# Binder notebook: a helical minibinder on a tautomerase-like domain

The site poses a mixed chemical problem. Much of it is greasy: I4, I6 and V9 on the target's strands, L21, V25, L28 and M29 on its helices, and W56, L58 and P63 in its loops. A binder needs hydrophobic side chains to cover these. But the same surface carries charge at R24, E33 and E52, and its strands offer backbone groups that can hydrogen-bond, so grease alone may not satisfy it. Each position on the binder therefore raises its own question of size, shape and polarity.

The target is a 4-oxalocrotonate tautomerase-like domain-containing protein from Pseudomonadota. Every structure, contact and ranking described here comes from computation; none has been measured, and whether any of these designs binds is unknown.

Target sequence: MPYITISTVRGILDAAQKKTLLERVTDLMVEVEGQGNPEFRRNVWVRIEEQEPSHWSLGGMQPTPEIIADTFGPIGADGVRVARSKM

Starting binder, a minibinder of 66 residues: PSMKTLREINETLIDILIEPLSGEMRKEAKRLFNKVMDKASSPEEQEAANFMLQIKFAQLVKEENS

In silico complex, binder last:
């Protein structure tokens, strides 16, 4: 069974985007490893793993939660993105 | 997953992130993605590059929409 972990920065993806990502990566594995066999889909396990921005130094650049929320809009406790803001 | 499959997964993630960009800016973002990923020689380098690209593309989306 393929087991895929998708690493991303917390605060970039909302719930709808995560659902889309999980579905499209599953479909990719059915196409590539499963050779288009729909029965292979039950063998594909996909997990999104979010890391805090402050846990990274990317060549000295450290992402911040504030920059992420300002760019994409904050995400509420239910995982739904709050209305986009220029702020 | 293999190096090709990992890159395809990362590309899927990036495509979702850059959807708000204009068509021309999306083309430029994809060129940068390919340039950076072509230099990555291991899964670890691809993952580090993917994190850098996520943050860079967040800034591009903010700049275009500001």
């Amino acid at each position: 069974m393929p087991y895929i972990t998708i690493s991303t920065v917390r605060g970039i993806l909302d719930a709808a985007q995560k659902k889309t990502l999980l579905e499209r990566v599953t479909d990719l594995m059915v196409e590539v490893e499963g050779q288009g066999n729909p029965e292979f889909r039950r063998n594909v396990w996909v997990r999104i793993e979010e890391q805090e921005p402050s846990h990274w130094s990317l060549g000295g650049m450290q992402p911040t939660p504030e920059i992420i929320a300002d760019t994409f809009g904050p995400i509420g406790a239910d995982g739904v993105r709050v209305a986009r803001s220029k702020m | 997953p293999s190096m090709k499959t990992l890159r395809e997964i990362n590309e899927t993630l990036i495509d979702i992130l850059i959807e708000p960009l204009s068509g021309e800016m999306r083309k430029e973002a994809k060129r940068l993605f390919n340039k950076v990923m072509d230099k990555a020689s291991s899964p670890e380098e691809q993952e580090a590059a993917n994190f850098m690209l996520q943050i860079k593309f967040a800034q591009l989306v903010k700049e275009e929409n500001s």

In the starting model, two of the binder's helices do most of the work. On helix 1, T5, I9, L13, I16 and L17 face the target's helices and nearby strand residues. On helix 3, F51 sits among S7, T8, Q51, W56 and L58, while Q54 hydrogen-bonds to the backbone of S7 and V9. I55 reaches M61 and P63, and A58 and K62 touch F72 and T71.

The mutations below are made one at a time, each on the parent sequence, meaning the best-ranked design up to that point.

## I9W

The binder's I9, in helix 1, becomes tryptophan. The calculation disfavors the mutation, and the parent sequence stays as it was. Isoleucine lies against the target's I4, I6 and V25. Tryptophan keeps I4 and V25 and adds M29, but loses I6, and the whole binder settles in a shifted pose. Some contacts appear elsewhere, including a salt bridge from the binder's E19 to the target's R24, yet they do not lift the ranking. A likely reason is size: the bulky ring system may not fit where a compact side chain did.

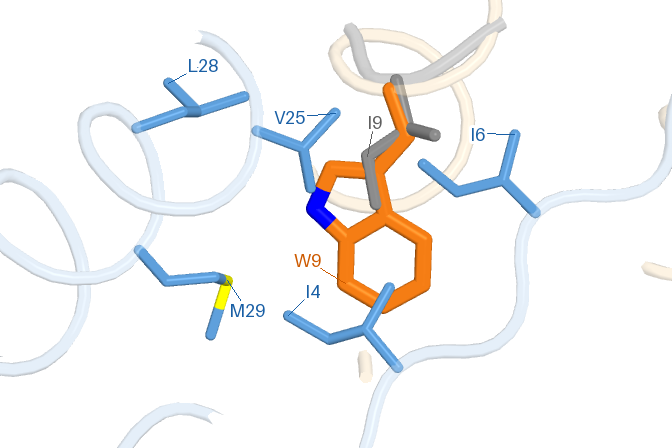
Close-up of I9W with target residues I4, I6, V25, L28 and M29; the old side chain is gray, the new one orange and the target's residues blue. Here and below, any dashes link polar atoms that lie close in one sampled model; some don't hold up in repeat predictions, and the text doesn't count them.

## N10Y

Next to I9 on helix 1, the binder's N10 is replaced by tyrosine. This design ranks far higher than the parent sequence and becomes the new parent. The contacts do not explain why, because neither asparagine nor tyrosine holds a lasting contact with the target. What changes is the pose, and with it the surroundings: the binder's P1 now meets the target's I4, I16 reaches R24, and E47 touches S7. The benefit may be indirect, but the model does not show how the tyrosine would produce it.

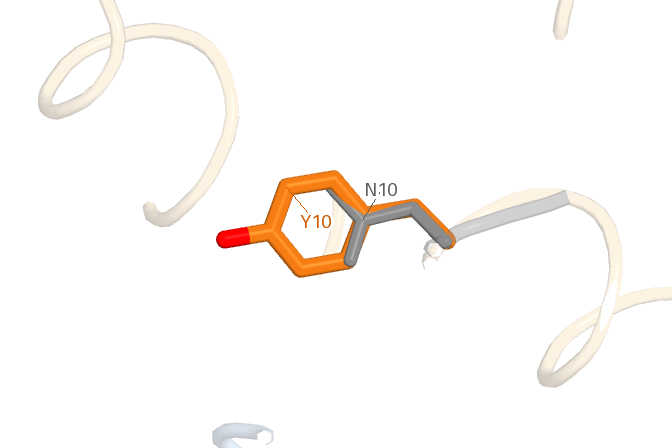
Close-up of N10Y, with the old binder laid onto the new pose; no target residue is close enough to be drawn.

## L60W

The mutation L60W swaps one hydrophobic residue for a much larger one near the end of helix 3. It is disfavored by the calculation, so the parent sequence, now carrying Y10, is kept. Neither leucine nor tryptophan has a steady contact with the target here. The pose moves, and the binder's E47 loses its hydrogen bond to the target's Q51. Those changes accompany the lower ranking, but the contacts do not establish its cause.

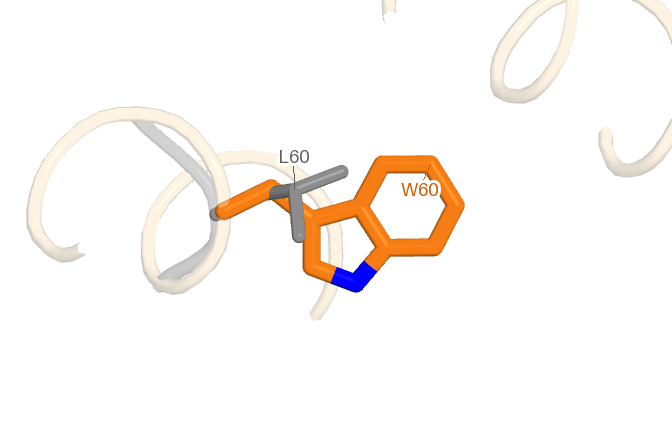
Close-up of L60W, with the old binder laid onto the new pose; no target residue is close enough to be drawn.

## I16S

On helix 1, the binder's I16 becomes serine, a small polar residue. The design ranks far lower and is not carried forward. In the parent sequence, I16 rests against the target's Q17, T20, L21 and R24. With serine, the model no longer places the binder confidently, so no replacement contacts can be trusted. The probable reason is the loss of hydrophobic bulk, since serine is both smaller and more polar than isoleucine.

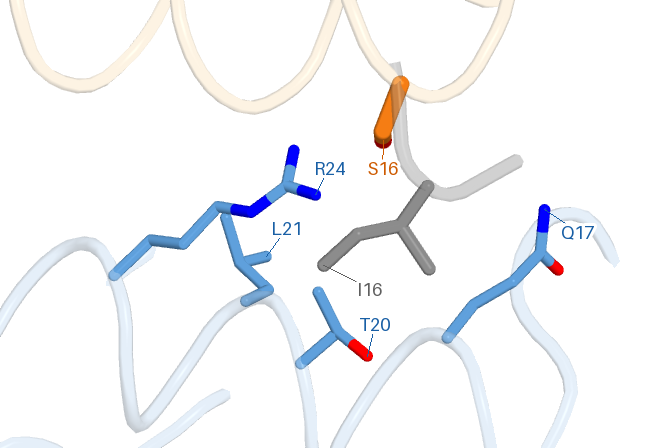
Close-up of I16S with target residues Q17, T20, L21 and R24.

## I16T

Threonine at the same position restores some of the bulk that serine lacks while keeping a hydroxyl group. I16T still ranks lower than the parent sequence, though its deficit is smaller than that of I16S. T16 touches Q17 and hydrogen-bonds to R24, but the contacts of I16 with T20 and L21 are gone. The binder's E19 gains a salt bridge to R24, while I9 loses I6 and E47 loses its hydrogen bond to Q51. It seems that added polar interactions do not make up for the hydrophobic contact given away. The parent keeps isoleucine.

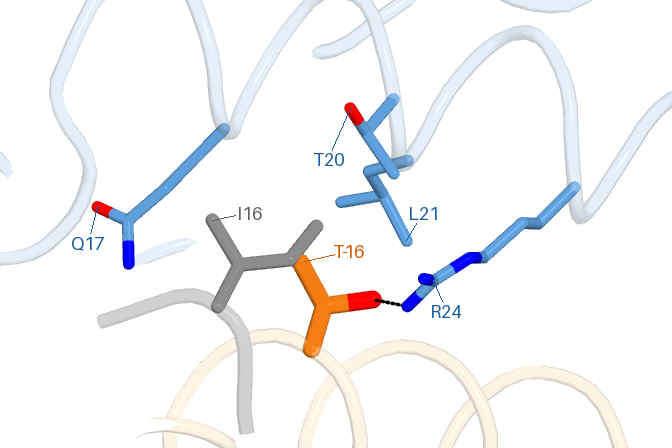
Close-up of I16T with target residues Q17, T20, L21 and R24.

## N50Y

The binder's N50, early in helix 3, becomes tyrosine. This is strongly disfavored by the calculation, and the parent sequence stands. Asparagine only grazes the target's S7, so there is little direct contact to lose. With tyrosine, however, the model has no dependable placement for the binder. The large aromatic ring may crowd a spot that tolerates a smaller side chain, although without a trustworthy pose this remains a guess.

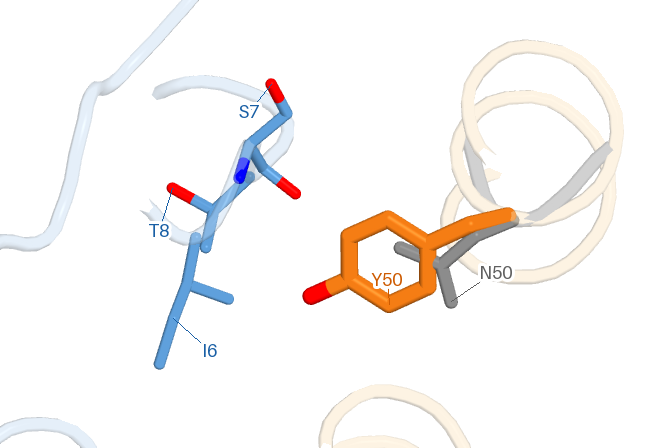
Close-up of N50Y, with the variant laid onto the earlier design's pose and target residues I6, S7 and T8 drawn.

## I9Y

Position 9 is tried again, this time with tyrosine, an aromatic residue that carries a hydroxyl group. The design ranks far lower than the parent sequence and is set aside. Y9 holds on to I4 and V25 and picks up L28 and M29, but it gives up I6, just as tryptophan did. Nearby, the binder's T5 loses its contact with M29. The new side chain touches more of the target's helix and still fares badly, which fits the idea that a large aromatic is too big for this place.

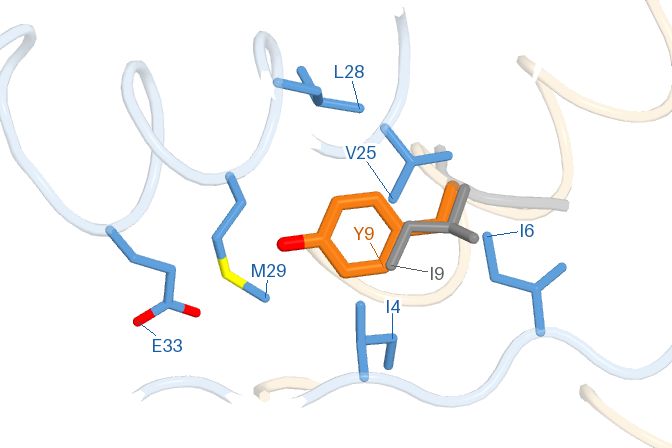
Close-up of I9Y with target residues I4, I6, V25, L28, M29 and E33.

## Q59I

Here a polar residue of helix 3, the binder's Q59, gives way to isoleucine. The calculation ranks this design lower, and glutamine is retained. In the parent sequence, the Q59 side chain hydrogen-bonds to the backbone of the target's P65 and also rests against that residue. I59 has neither interaction and makes only a marginal approach to T71. The simplest inference is that a hydrocarbon side chain cannot replace the lost hydrogen bond.

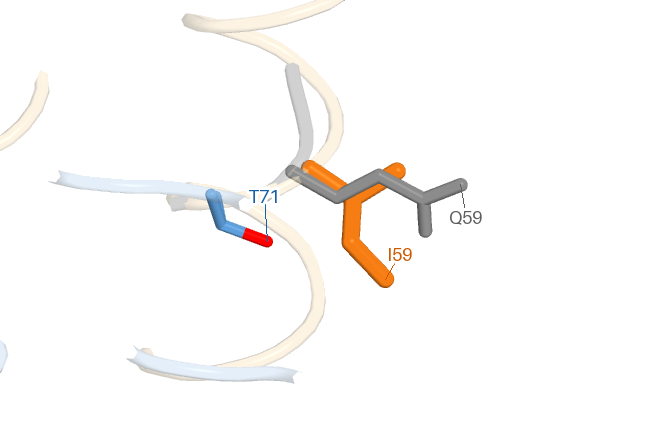
Close-up of Q59I, with the old binder laid onto the new pose and target residue T71 drawn.

## I16F

The mutation I16F returns to the middle of the helix 1 interface with a larger hydrophobic residue. It ranks far lower than the parent sequence, which is unchanged. On paper the phenylalanine does well: it retains Q17, T20, L21 and R24 and adds the target's L13. But the pose shifts, and the binder's A58 loses its contact with I12. Taken with serine and threonine, this suggests that the position is sensitive to size in both directions, with isoleucine the best fit of those modelled.

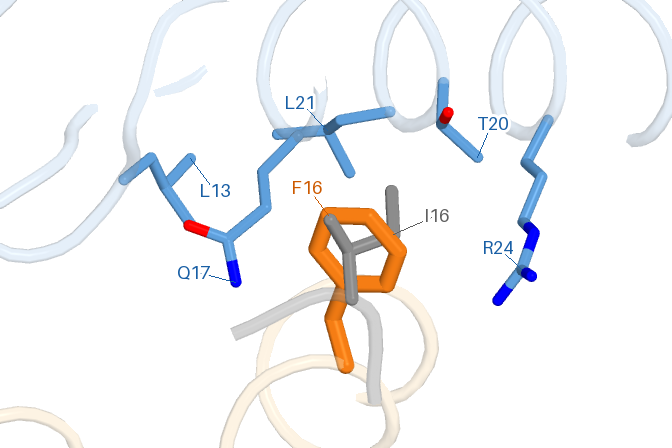
Close-up of I16F with target residues L13, Q17, T20, L21 and R24.

## T12I

The binder's T12, on helix 1, becomes isoleucine, exchanging a hydroxyl group for more hydrocarbon. This design ranks higher than the parent sequence and replaces it. T12 touches only R24, whereas I12 lies against R24, V25 and L28. Contacts also change elsewhere: L32 and L53 of the binder now reach F72, and F51 reaches T8, while I16 loses R24 and E47 loses its hydrogen bond to Q51. The gain plausibly comes from placing a greasy side chain beside the greasy V25 and L28.

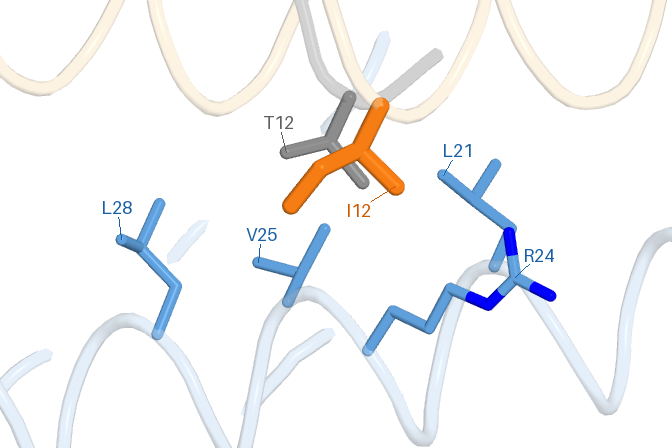
Close-up of T12I with target residues L21, R24, V25 and L28.

## F57D

In helix 3, the binder's F57 is changed to aspartate, so a large hydrophobic ring becomes a short, negatively charged side chain. The calculation strongly disfavors it, and the parent sequence, now with both Y10 and I12, remains. F57 only brushes the target's I75, and the variant has no reliable pose. So little direct contact is at stake that it cannot account for the size of the drop. The new charge may disturb the binder itself, but the model does not show this.

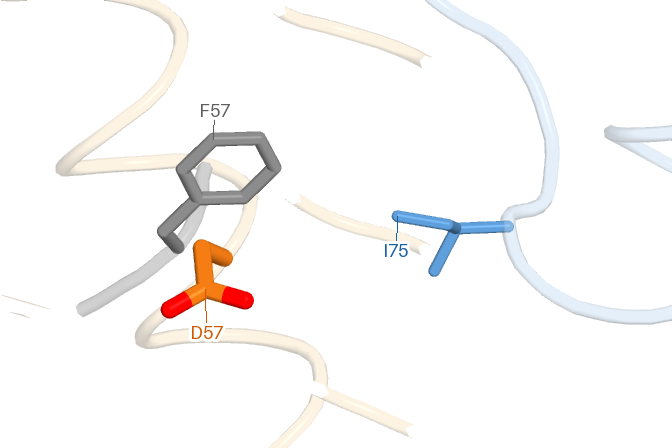
Close-up of F57D, with the variant laid onto the earlier design's pose and target residue I75 drawn.

## F51E

F51E puts a negative charge where the binder has one of its most deeply engaged aromatic residues. The design ranks lower, and phenylalanine stays. F51 sits among T8, V9, Q51, P53, W56 and P63. E51 still meets V9, Q51 and W56, adds S7 and hydrogen-bonds to W56, but T8, P53 and P63 drop away. Around it, the binder's I55 loses P53 and K56 loses F72. The likely cost is the exchange of a hydrophobic ring for a charge on a largely hydrophobic patch.

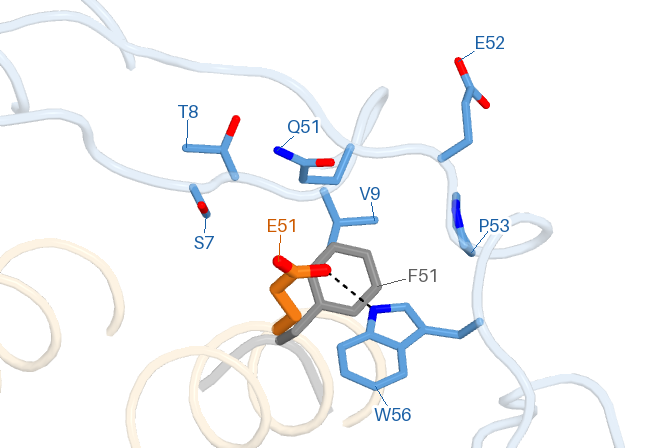
Close-up of F51E with target residues S7, T8, V9, Q51, E52, P53 and W56.

## I12F

Position 12, now isoleucine, is given phenylalanine instead. The result ranks far lower, so I12 is kept. The direct contacts are no guide here: F12 touches the same R24, V25 and L28 that I12 does. The one listed loss is between the binder's A58 and the target's I12, a different residue that shares the number. The bigger ring may be harder to accommodate, but the contacts alone do not prove it.

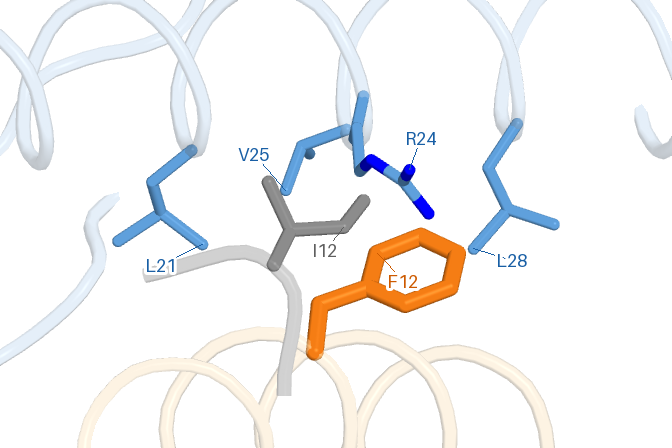
Close-up of I12F with target residues L21, R24, V25 and L28.

## Q59L

Leucine is now tried at position 59 on helix 3. Like isoleucine before it, it is disfavored by the calculation, and the parent sequence keeps Q59. In this parent the glutamine merely skims P65, without the hydrogen bond seen earlier, and L59 finds no steady partner on the target. Other contacts go too: the binder's L32 leaves F72, E47 leaves W56 and F51 leaves T8. The local change is too small to explain the result, though adding grease evidently brings no predicted benefit here.

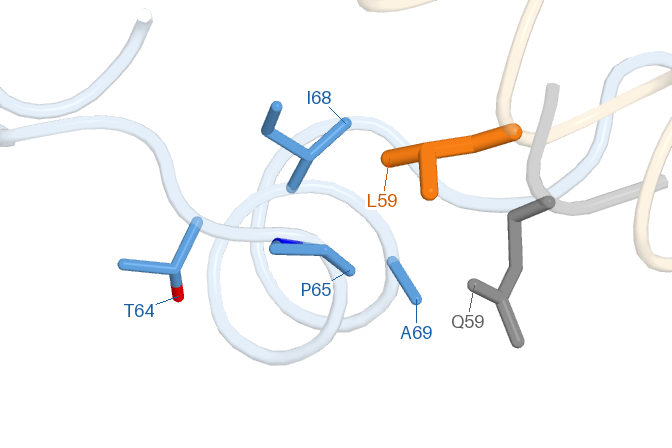
Close-up of Q59L with target residues T64, P65, I68 and A69.

## Q54W

The binder's Q54, in helix 3, is replaced by tryptophan. The design falls far below the parent sequence in the ranking. The glutamine side chain hydrogen-bonds to the backbone of S7 and V9 and touches T8, V9 and I12. W54 keeps only V9 and I12, with no hydrogen bond. The pose shifts as well, and I9, L32 and F51 each lose a target contact, to I4, F72 and P53 respectively. Losing the paired hydrogen bonds is the most direct explanation, and the added bulk may make matters worse. Q54 is retained.

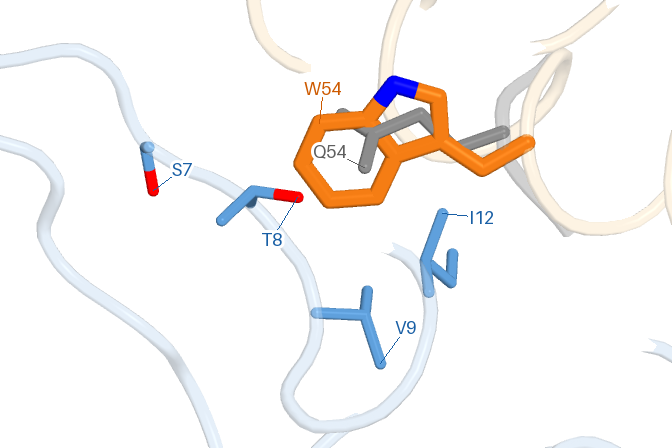
Close-up of Q54W, with the old binder laid onto the new pose and target residues S7, T8, V9 and I12 drawn.

## Q54F

Phenylalanine is a smaller aromatic than tryptophan at the same place. Q54F also ranks lower, though not by as much, and the parent sequence is unchanged. F54 touches V9, I12 and L13, so its hydrophobic contact is respectable. Even so, both hydrogen bonds to the strand backbone are gone, which its hydrocarbon side chain cannot restore. The binder's N50 now hydrogen-bonds to the backbone of S7, but this does not rescue the ranking.

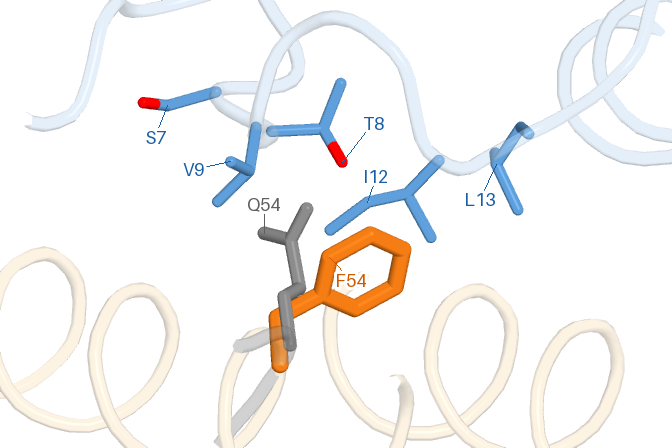
Close-up of Q54F with target residues S7, T8, V9, I12 and L13.

## L53F

On the same helix, the binder's L53 becomes phenylalanine, a change from one hydrophobic residue to another. The calculation places the two designs about level, so the mutation is not adopted and L53 remains. Leucine rests on the target's F72, while F53 has no lasting contact. The pose moves, and the binder's F57 takes up F72 instead, as L32 lets go of it. These exchanges may roughly cancel, which would suit a near tie.

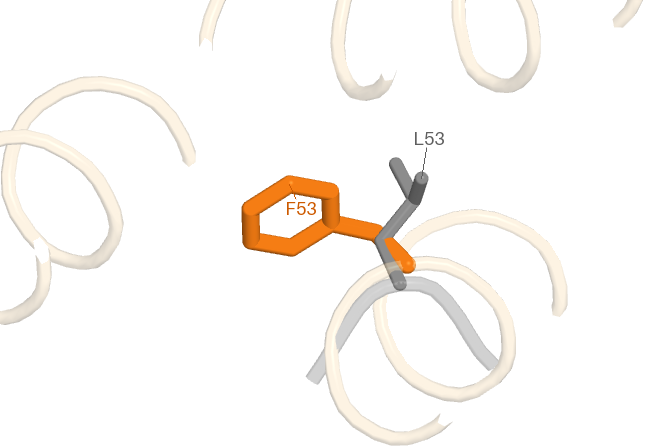
Close-up of L53F, with the old binder laid onto the new pose; no target residue is close enough to be drawn.

## Q54H

Histidine brings a ring to position 54 that, unlike phenylalanine's, can hydrogen-bond. Q54H nevertheless ranks lower than the parent sequence, which keeps its glutamine. H54 touches V9 and I12 but makes neither of the hydrogen bonds that Q54 makes to S7 and V9. Polarity by itself is apparently not enough; the side chain also has to reach those backbone groups in the modelled pose.

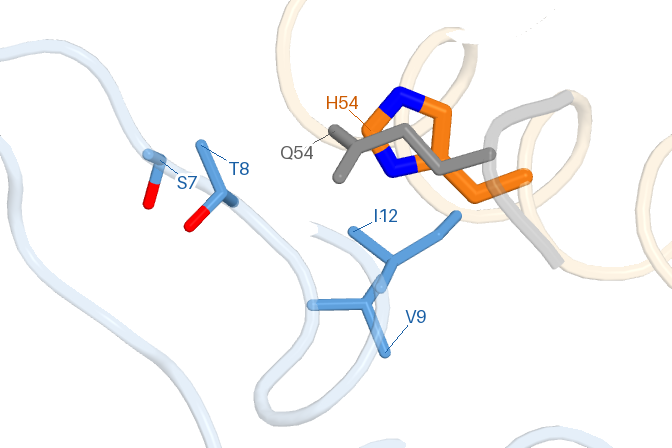
Close-up of Q54H with target residues S7, T8, V9 and I12.

## The best design

The best-ranked design is the starting sequence with N10Y and T12I. It ranks far higher than the start, and its predicted interface is confident.

Final binder: PSMKTLREIYEILIDILIEPLSGEMRKEAKRLFNKVMDKASSPEEQEAANFMLQIKFAQLVKEENS

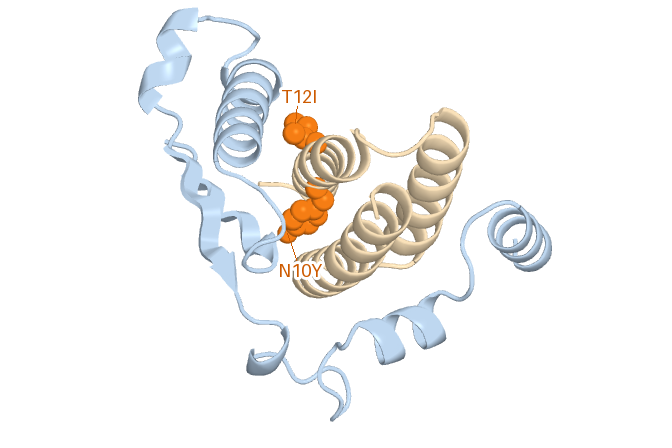
The whole final complex, with the target pale blue, the binder pale orange and the side chains that differ from the start shown as orange spheres.

## What this target wants from a binder

The predictions favor a helix 1 that presents compact, branched hydrophobic residues. Isoleucine at position 9 covers I4, I6 and V25, and tryptophan and tyrosine both rank lower there. At position 16, isoleucine meets Q17, T20 and L21; serine, threonine and phenylalanine all fare worse, so both lost grease and added bulk look costly. Position 12 also favors isoleucine, over threonine and over phenylalanine, beside R24, V25 and L28.

Helix 3 needs a mixture. F51 supplies a hydrophobic ring among T8, V9, P53, W56 and P63, and a glutamate there is disfavored. Q54 should stay a glutamine, whose side chain hydrogen-bonds to the backbone of S7 and V9; none of the three aromatic rings tried keeps those bonds. Q59 is also preferred over isoleucine and leucine, though its contact with P65 is weak in the later model. Position 53 accepts leucine or phenylalanine about equally.

Some preferences lie beyond what the contacts reveal. Y10 ranks far above asparagine without touching the target steadily, and tryptophan at 60, tyrosine at 50 and aspartate at 57 all rank lower at places with little or no direct contact. The predictions therefore favor leaving such positions alone unless a change is tested in its own right. Above all, they caution against judging a mutation by how much it touches: several larger side chains keep or gain contacts on this target and still rank lower.